Design review of a minibinder for phage tail protein E

The site on phage tail protein E from Bacillota posed a problem of nonpolar fit. Its largely helical surface is rich in aliphatic and aromatic side chains, which a binder has to cover without crowding them or burying unpaired polar groups.

Target sequence: MKISLINAIEKDGQTINELTLNLKGLTGNDLTKAESDARAMGDTSPDPLFSAKGLTVIAAKAAGMIPDDILGLSAPDFLQVKAVVSIFLYGWLLPAKTQSEIYGEQS

Starting binder, 78 residues: SNEEEERLIEEILRIAGLVVKERKRDPNSERAAELTAELGIALKNFVRKYGLMGLKRALQKTDDADIQLTIIVVAASN

Computed backbone of the complex, before any changes:
Amino acid sequence: MKISLINAIEKDGQTINELTLNLKGLTGNDLTKAESDARAMGDTSPDPLFSAKGLTVIAAKAAGMIPDDILGLSAPDFLQVKAVVSIFLYGWLLPAKTQSEIYGEQS
Amino acid sequence: SNEEEERLIEEILRIAGLVVKERKRDPNSERAAELTAELGIALKNFVRKYGLMGLKRALQKTDDADIQLTIIVVAASN
Repeated sequence: MKISLINAIEKDGQTINELTLNLKGLTGNDLTKAESDARAMGDTSPDPLFSAKGLTVIAAKAAGMIPDDILGLSAPDFLQVKAVVSIFLYGWLLPAKTQSEIYGEQS
Repeated sequence: SNEEEERLIEEILRIAGLVVKERKRDPNSERAAELTAELGIALKNFVRKYGLMGLKRALQKTDDADIQLTIIVVAASN
């Protein structure tokens, strides 16, 4: 999944205009660790995977970055990243046609 | 309780449809933001009562992908 940033960021001297999220590569271990990491970052939600911090940790893992990189996005870019991650995590709730558009990509 | 669930689903779909329509008319609409907040409250209360399986049933009641995705994003943001 590729996300074109409205506002480019700087990382290690490089200008980044786009994030590539490998959401299909996430495992149950990644999600379990994201819950723990969100709590360590101060998340107090009943369900950290449904929180801004939990979704941030997941987005960072999928992008090969750290949570601070995702938190450093402009507000509209951060909200887009959060929406993309939430749709992927909860897409199993969607009707089959919409699921194939999200998970199947070209099928 | 099936009648209450169905009534709440109809309301959720109505509000989500209004959000989608208003966002298409004006992406910066204050009315769309107000409708999104209303949708968020309705979804939070609905999911608390009927769970994610209830949300899945609500999503089956529309063929409109824009409405479906709007519901997911707003529900997961709460």

The starting binder met the target through its third and fourth helices. Helix 3 lay against target Leu93, Leu94 and Pro95, while helix 4 also reached target Ala83, Ile87, Tyr90 and Thr98. All structures and all effects of sequence changes were computational predictions, not measurements. Each variant was made by replacing binder residues in the best design so far.

Variant 1. Leu52→Met weakened predicted binding. In helix 3, leucine had rested against target Leu93, whereas methionine met target Tyr90. Binder Leu55 and Ala75 also picked up Tyr90, but binder Ile72 lost target Leu93 and binder Val73 lost target Ile87. The flexible chain seemed to shift the packing toward a less favorable arrangement, so leucine stayed.

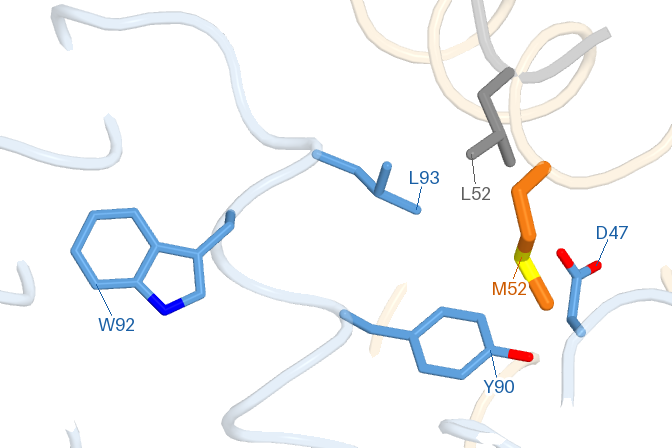
Leu52→Met, with the old side chain in gray, the new one in orange, and target Asp47, Tyr90, Trp92 and Leu93 in blue. Here and below, any dashes link polar atoms that lie close in one sampled model; the text counts only contacts that most of the models share.

Variant 2. Gln60→Lys together with Ile72→Tyr made predicted binding much weaker. Gln60 had touched target Pro95, and Ile72 had sat among target Ile87, Tyr90, Leu93 and Leu94. The variant could not be placed reliably on the target. Tyrosine may have crowded that nonpolar cluster, but its effect could not be separated from that of the new charge.

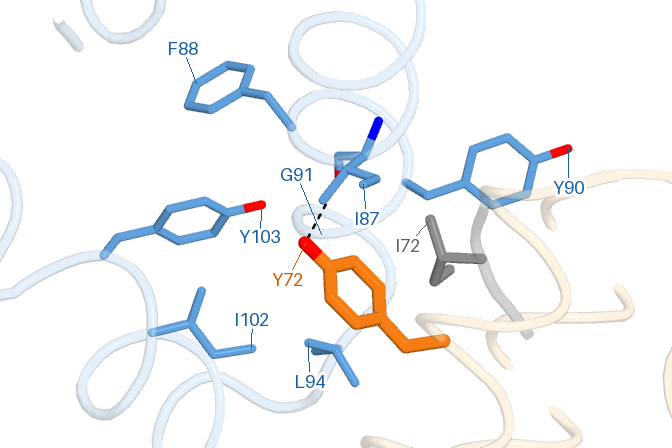
Ile72→Tyr among target residues including Ile87, Tyr90 and Leu94.

Variant 3. Gln60→His strengthened predicted binding and was carried forward. Glutamine at this helix 3 position had contacted target Pro95; histidine kept that contact and added target Leu94. Its flat ring plausibly offered these nonpolar neighbors a broader face while leaving polar edges available to water.

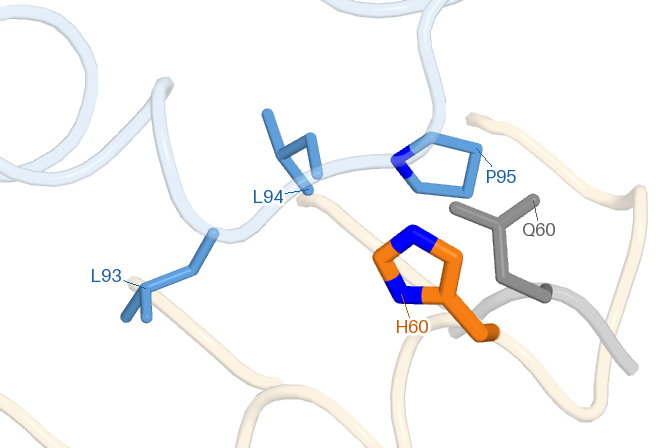
Gln60→His beside target Leu93, Leu94 and Pro95.

Variant 4. With Gln68→Ile and Ser77→Ala, both in helix 4, predicted binding was far weaker. Gln68 had lain against target Pro95 and hydrogen-bonded to target Thr98, while Ser77 had only grazed target Lys82. No dependable bound structure emerged. Isoleucine's side chain cannot form that hydrogen bond, which made it the likelier cause, although neither replacement was tried alone.

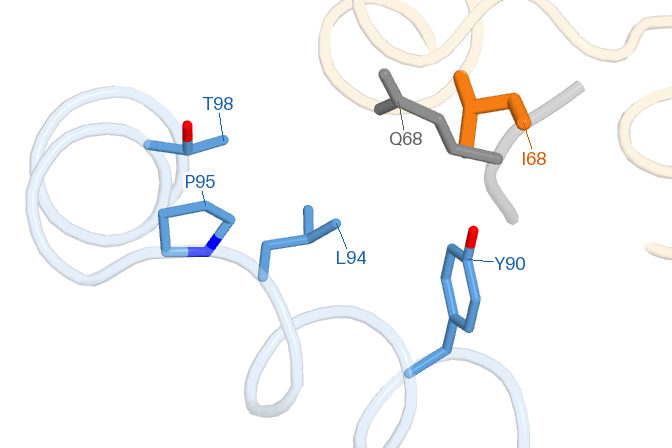
Gln68→Ile with target Tyr90, Leu94, Pro95 and Thr98.

Variant 5. Ile41→Ala and Leu59→Ala gave stronger predicted binding, and both were kept. Position 41, in helix 2, had no persistent target contact before or after. In helix 3, Leu59 had pressed against target Leu93 and Leu94, whereas alanine only brushed Leu94 and Pro95. Binder Leu69 gained target Thr98, and binder Ile72 lost target Ile87. Removing bulk may have let the helices settle differently, though this pair alone could not show which replacement mattered.

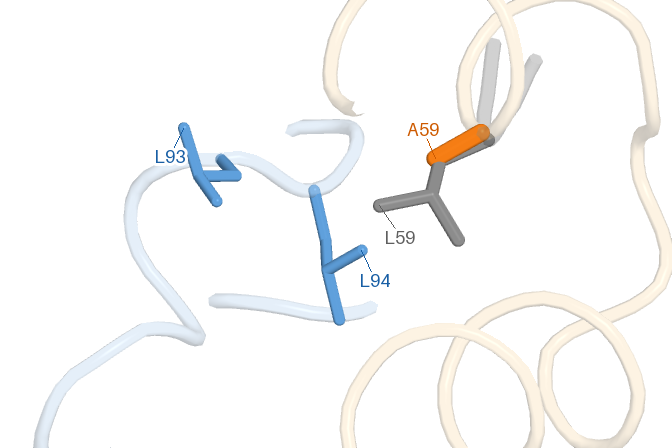
Leu59→Ala next to target Leu93 and Leu94.

Variant 6. Gln68→Arg weakened predicted binding sharply. Glutamine had combined packing against target Leu94 and Pro95 with its hydrogen bond to target Thr98, and with arginine the binder's placement became uncertain. Arginine can donate hydrogen bonds too, but its length and charge probably suited this partly nonpolar spot poorly.

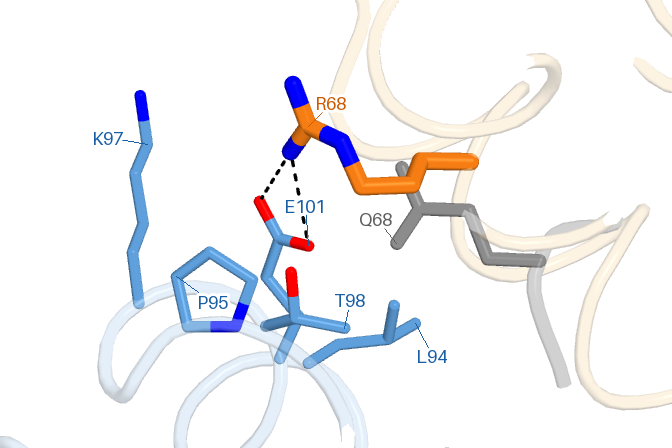
Gln68→Arg with target Leu94, Pro95, Lys97, Thr98 and Glu101.

Variant 7. Leu52→Tyr left predicted binding about the same and was not adopted. Leucine by now contacted target Phe50 and Leu93. Tyrosine kept Phe50 and gave up Leu93, instead touching and hydrogen-bonding to target Asp47. The new polar interaction appeared to do no more than offset the lost nonpolar one.

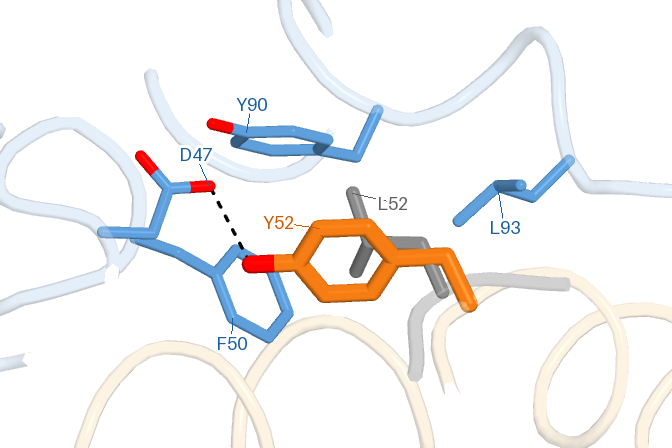
Leu52→Tyr near target Asp47, Phe50, Tyr90 and Leu93.

Variant 8. Ala32→Phe made predicted binding stronger and joined the best design so far. Neither side chain at this helix 2 position made lasting contact with the target, so the contacts did not explain the gain. An indirect effect on the binder's own fold was possible.

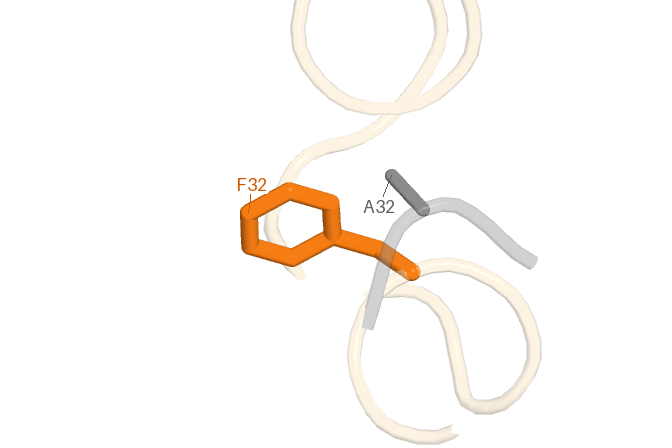
Ala32→Phe, with no target residue near enough to be drawn.

Variant 9. After Ala59→Glu, predicted binding was much weaker. Alanine had lightly touched target Leu93, Leu94 and Pro95, and the glutamate variant had no trustworthy bound arrangement. A carboxylate facing those side chains would have to shed water without finding a charged partner, a likely reason for the loss.

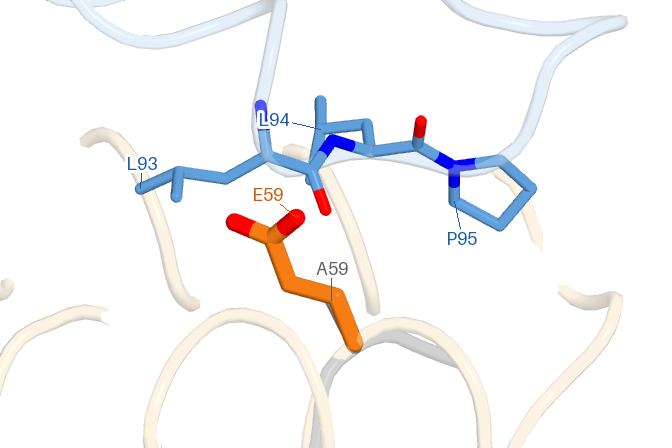
Ala59→Glu laid onto the earlier design's pose, beside target Leu93, Leu94 and Pro95.

Variant 10. Ala59→Leu, a return to the starting residue, weakened predicted binding. Leucine recovered its packing against target Leu93 and Leu94, and binder Ile72 regained target Ile87. However, binder Gln68 lost target Leu94 and binder Leu69 lost target Thr98. This reversal isolated position 59 and supported keeping alanine: the larger side chain apparently made its own contacts at the expense of those on helix 4.

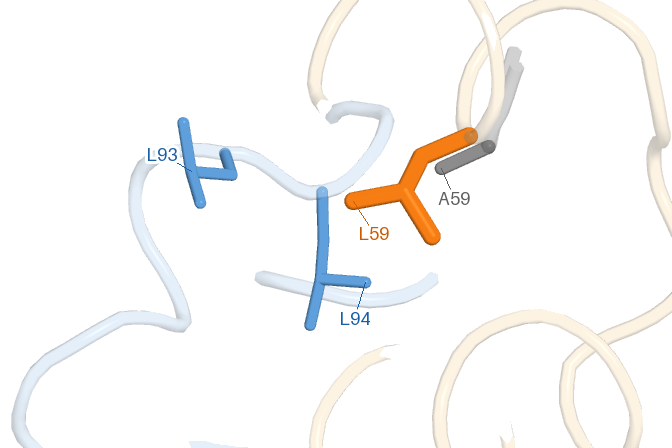
Ala59→Leu facing target Leu93 and Leu94.

Variant 11. Combining His60→Val with Ala76→Trp greatly weakened predicted binding. His60 had covered target Leu94 and Pro95, and Ala76 in helix 4 had sat against target Phe50. The new complex was too uncertain for its contacts to be read. Losing the histidine ring, forcing tryptophan into an alanine's space, or both could have been responsible.

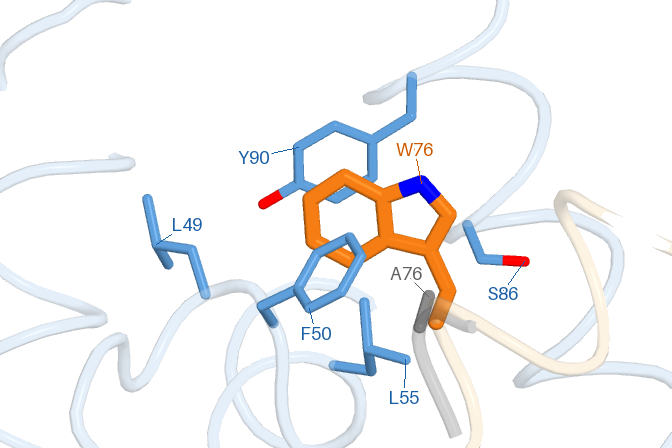
Ala76→Trp laid onto the earlier design's pose, with target residues including Phe50, Ser86 and Tyr90.

Variant 12. Gln68→His produced no appreciable change in predicted binding, so glutamine stayed. Histidine preserved the contacts with target Leu94 and Pro95 and the hydrogen bond to target Thr98, against which it also packed. Binder Ile72 exchanged target Leu93 for Ser86 and Ile87, and binder Leu69 lost Thr98. Set beside the isoleucine and arginine variants, this suggested a preference for a moderately sized, neutral hydrogen-bonding group.

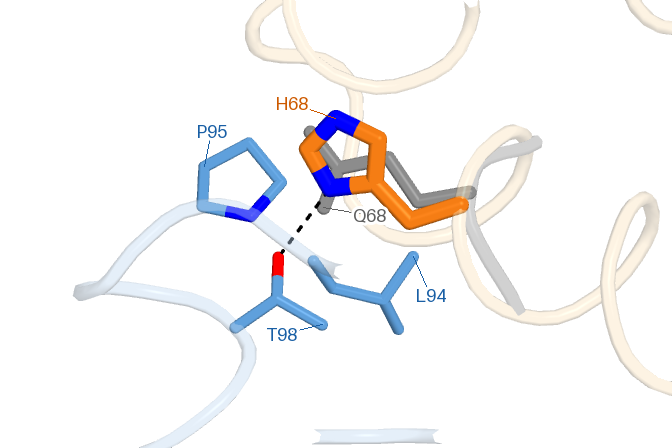
Gln68→His alongside target Leu94, Pro95 and Thr98.

Variant 13. Lys56→Phe with Val73→Thr led to far weaker predicted binding. Lys56 in helix 3 had leaned on target Leu93, and Val73 in helix 4 on target Ala83 and Ile87. No reliable docking remained. Threonine may have put a hydroxyl into a nonpolar contact, and phenylalanine may have been too rigid to stand in for lysine, but their effects were not separated.

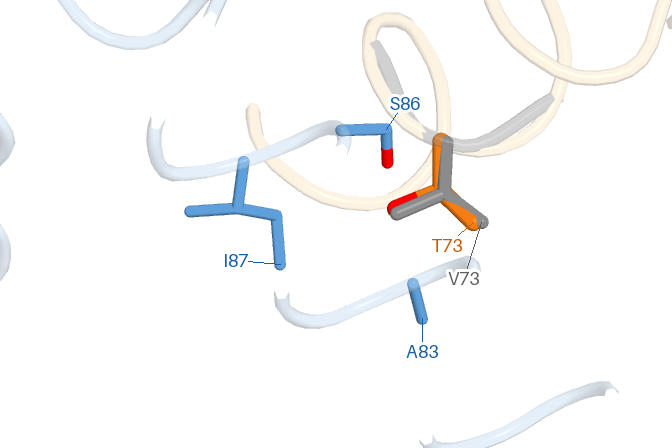
Val73→Thr laid onto the earlier design's pose, near target Ala83, Ser86 and Ile87.

Variant 14. His60→Ile made predicted binding much weaker. Where histidine had lain against target Leu94 and Pro95, isoleucine only skimmed Pro95. New contacts from binder Leu52 to target Tyr90 and from binder Ile72 to target Ser86 did not compensate. Shape seemed to count for more than hydrophobicity here, with a chain branched near the backbone unable to cover what the ring had.

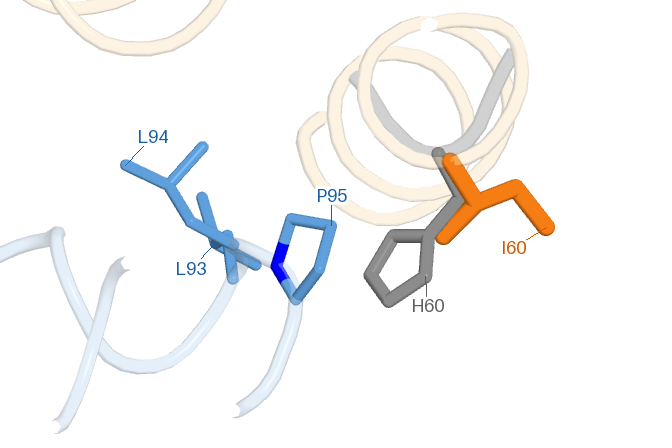
His60→Ile next to target Leu93, Leu94 and Pro95.

Variant 15. Leu52→Tyr, repeated on the design that now carried Phe32, weakened predicted binding. As in variant 7, tyrosine retained target Phe50 and traded target Leu93 for packing and a hydrogen bond with target Asp47. The contacts did not explain why the outcomes differed, but in neither background was the trade an improvement.

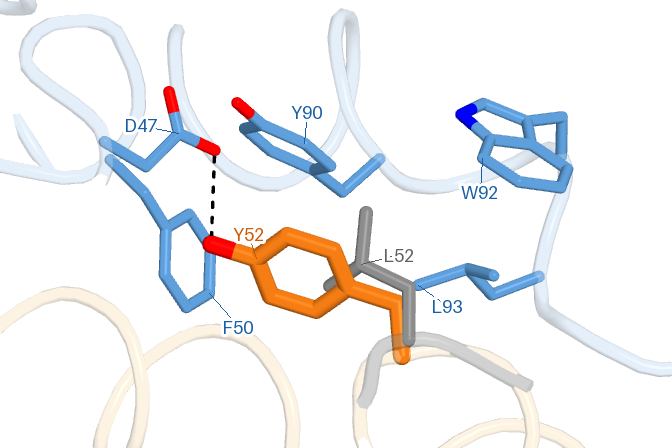
Leu52→Tyr with target Asp47, Phe50, Tyr90, Trp92 and Leu93.

Variant 16. Leu69→Ala left predicted binding far weaker. From helix 4, leucine had spanned target Ile87, Thr98 and Ile102, and without it the binder had no well-defined position on the target. A methyl group was presumably too short to bridge these residues and left their surface uncovered.

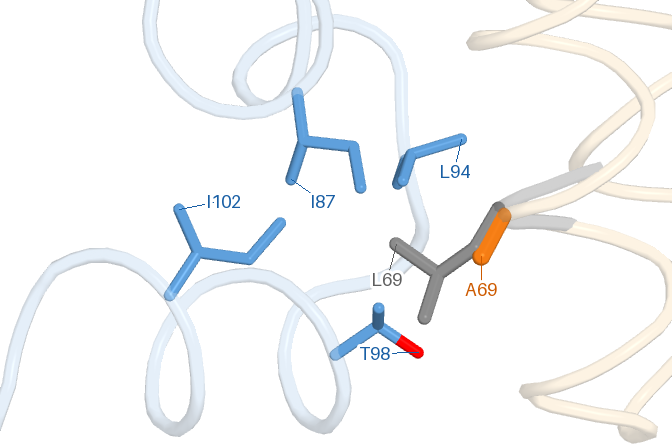
Leu69→Ala laid onto the earlier design's pose, with target Ile87, Leu94, Thr98 and Ile102.

Variant 17. With Leu69→Phe, predicted binding was weaker. Phenylalanine kept target Ile87, Thr98 and Ile102 and even added target Leu94, so lost contacts were not the explanation. Taken with the alanine result, this suggested that the position needed nonpolar bulk, and that leucine's shape fitted better than a rigid ring.

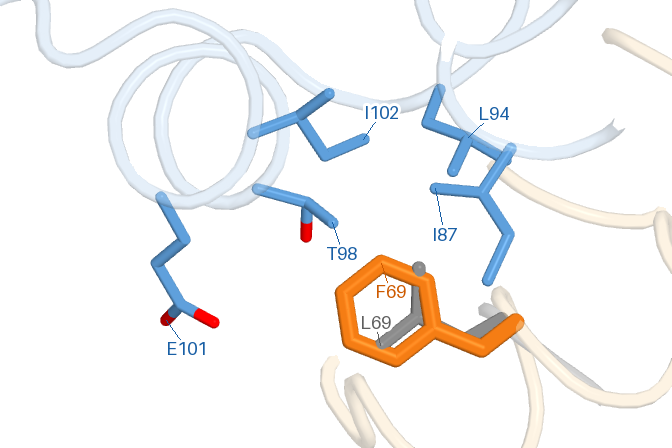
Leu69→Phe among target Ile87, Leu94, Thr98, Glu101 and Ile102.

Variant 18. Ala65→Ile left predicted binding essentially unchanged and was not kept. Alanine in helix 4 had scarcely reached target Thr98, while isoleucine packed against both Thr98 and target Glu101. Binder Gln68 lost target Leu94 and binder Leu69 lost Thr98, so the added bulk seemed merely to redistribute contact.

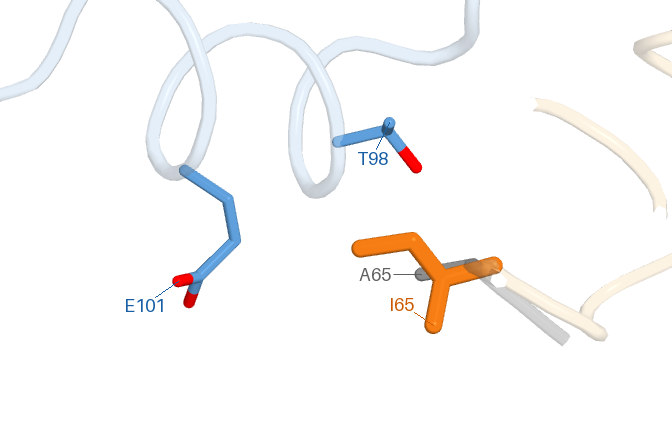
Ala65→Ile beside target Thr98 and Glu101.

Variant 19. Ala75→Asp resulted in weaker predicted binding. Alanine in helix 4 had rested on Phe50 in a target loop. Aspartate made only glancing contact with that residue, and binder Leu52 lost its hold on it as well. A charged group was probably a poor neighbor for the aromatic ring.

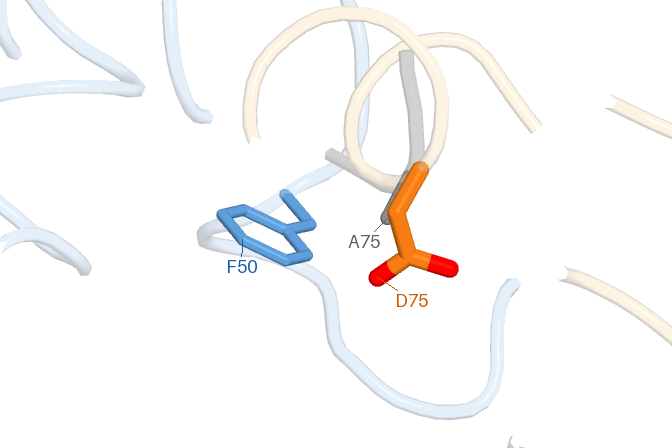
Ala75→Asp near target Phe50.

The best design overall was variant 8, which carried Ala32→Phe, Ile41→Ala, Leu59→Ala and Gln60→His. Its predicted binding was much stronger than that of the starting binder, and its interface was modelled with confidence.

Final sequence: SNEEEERLIEEILRIAGLVVKERKRDPNSERFAELTAELGAALKNFVRKYGLMGLKRAAHKTDDADIQLTIIVVAASN

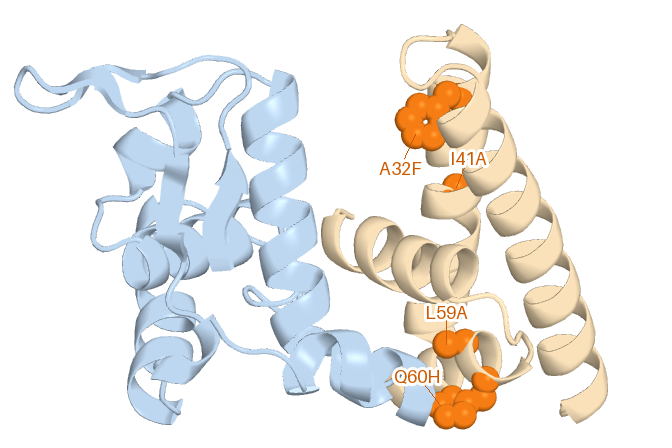
The whole final complex, with the target in pale blue, the binder in pale orange and the side chains that differ from the start as orange spheres.

The predictions favored a closely fitted, mostly nonpolar face on helices 3 and 4. Binder Leu69 bridged target Ile87, Thr98 and Ile102, and did better than a smaller or an aromatic residue. Binder Leu52 joined target Phe50 and Leu93, and neither methionine nor tyrosine improved on it. Binder Ala75 and Ala76 also covered Phe50. The remaining nonpolar packing came from binder Ile72 on target Tyr90, Leu93 and Leu94, binder Val73 on target Ala83 and Ile87, binder Lys56 on target Leu93, and binder Met53 on target Trp92. Positions 56, 72, 73 and 76 were changed only in pairs and position 53 never, so their individual needs remained uncertain.

Around target Leu94 and Pro95, the predictions favored a small alanine at binder position 59, a histidine ring at 60, and glutamine or histidine at 68 to hydrogen-bond with target Thr98. Binder Phe32 helped for reasons the contacts did not reveal. The predictions disfavored charged replacements at 59, 68 and 75, isoleucine at 60, and extra bulk at 59 or 69, even where the larger side chain itself touched more of the target.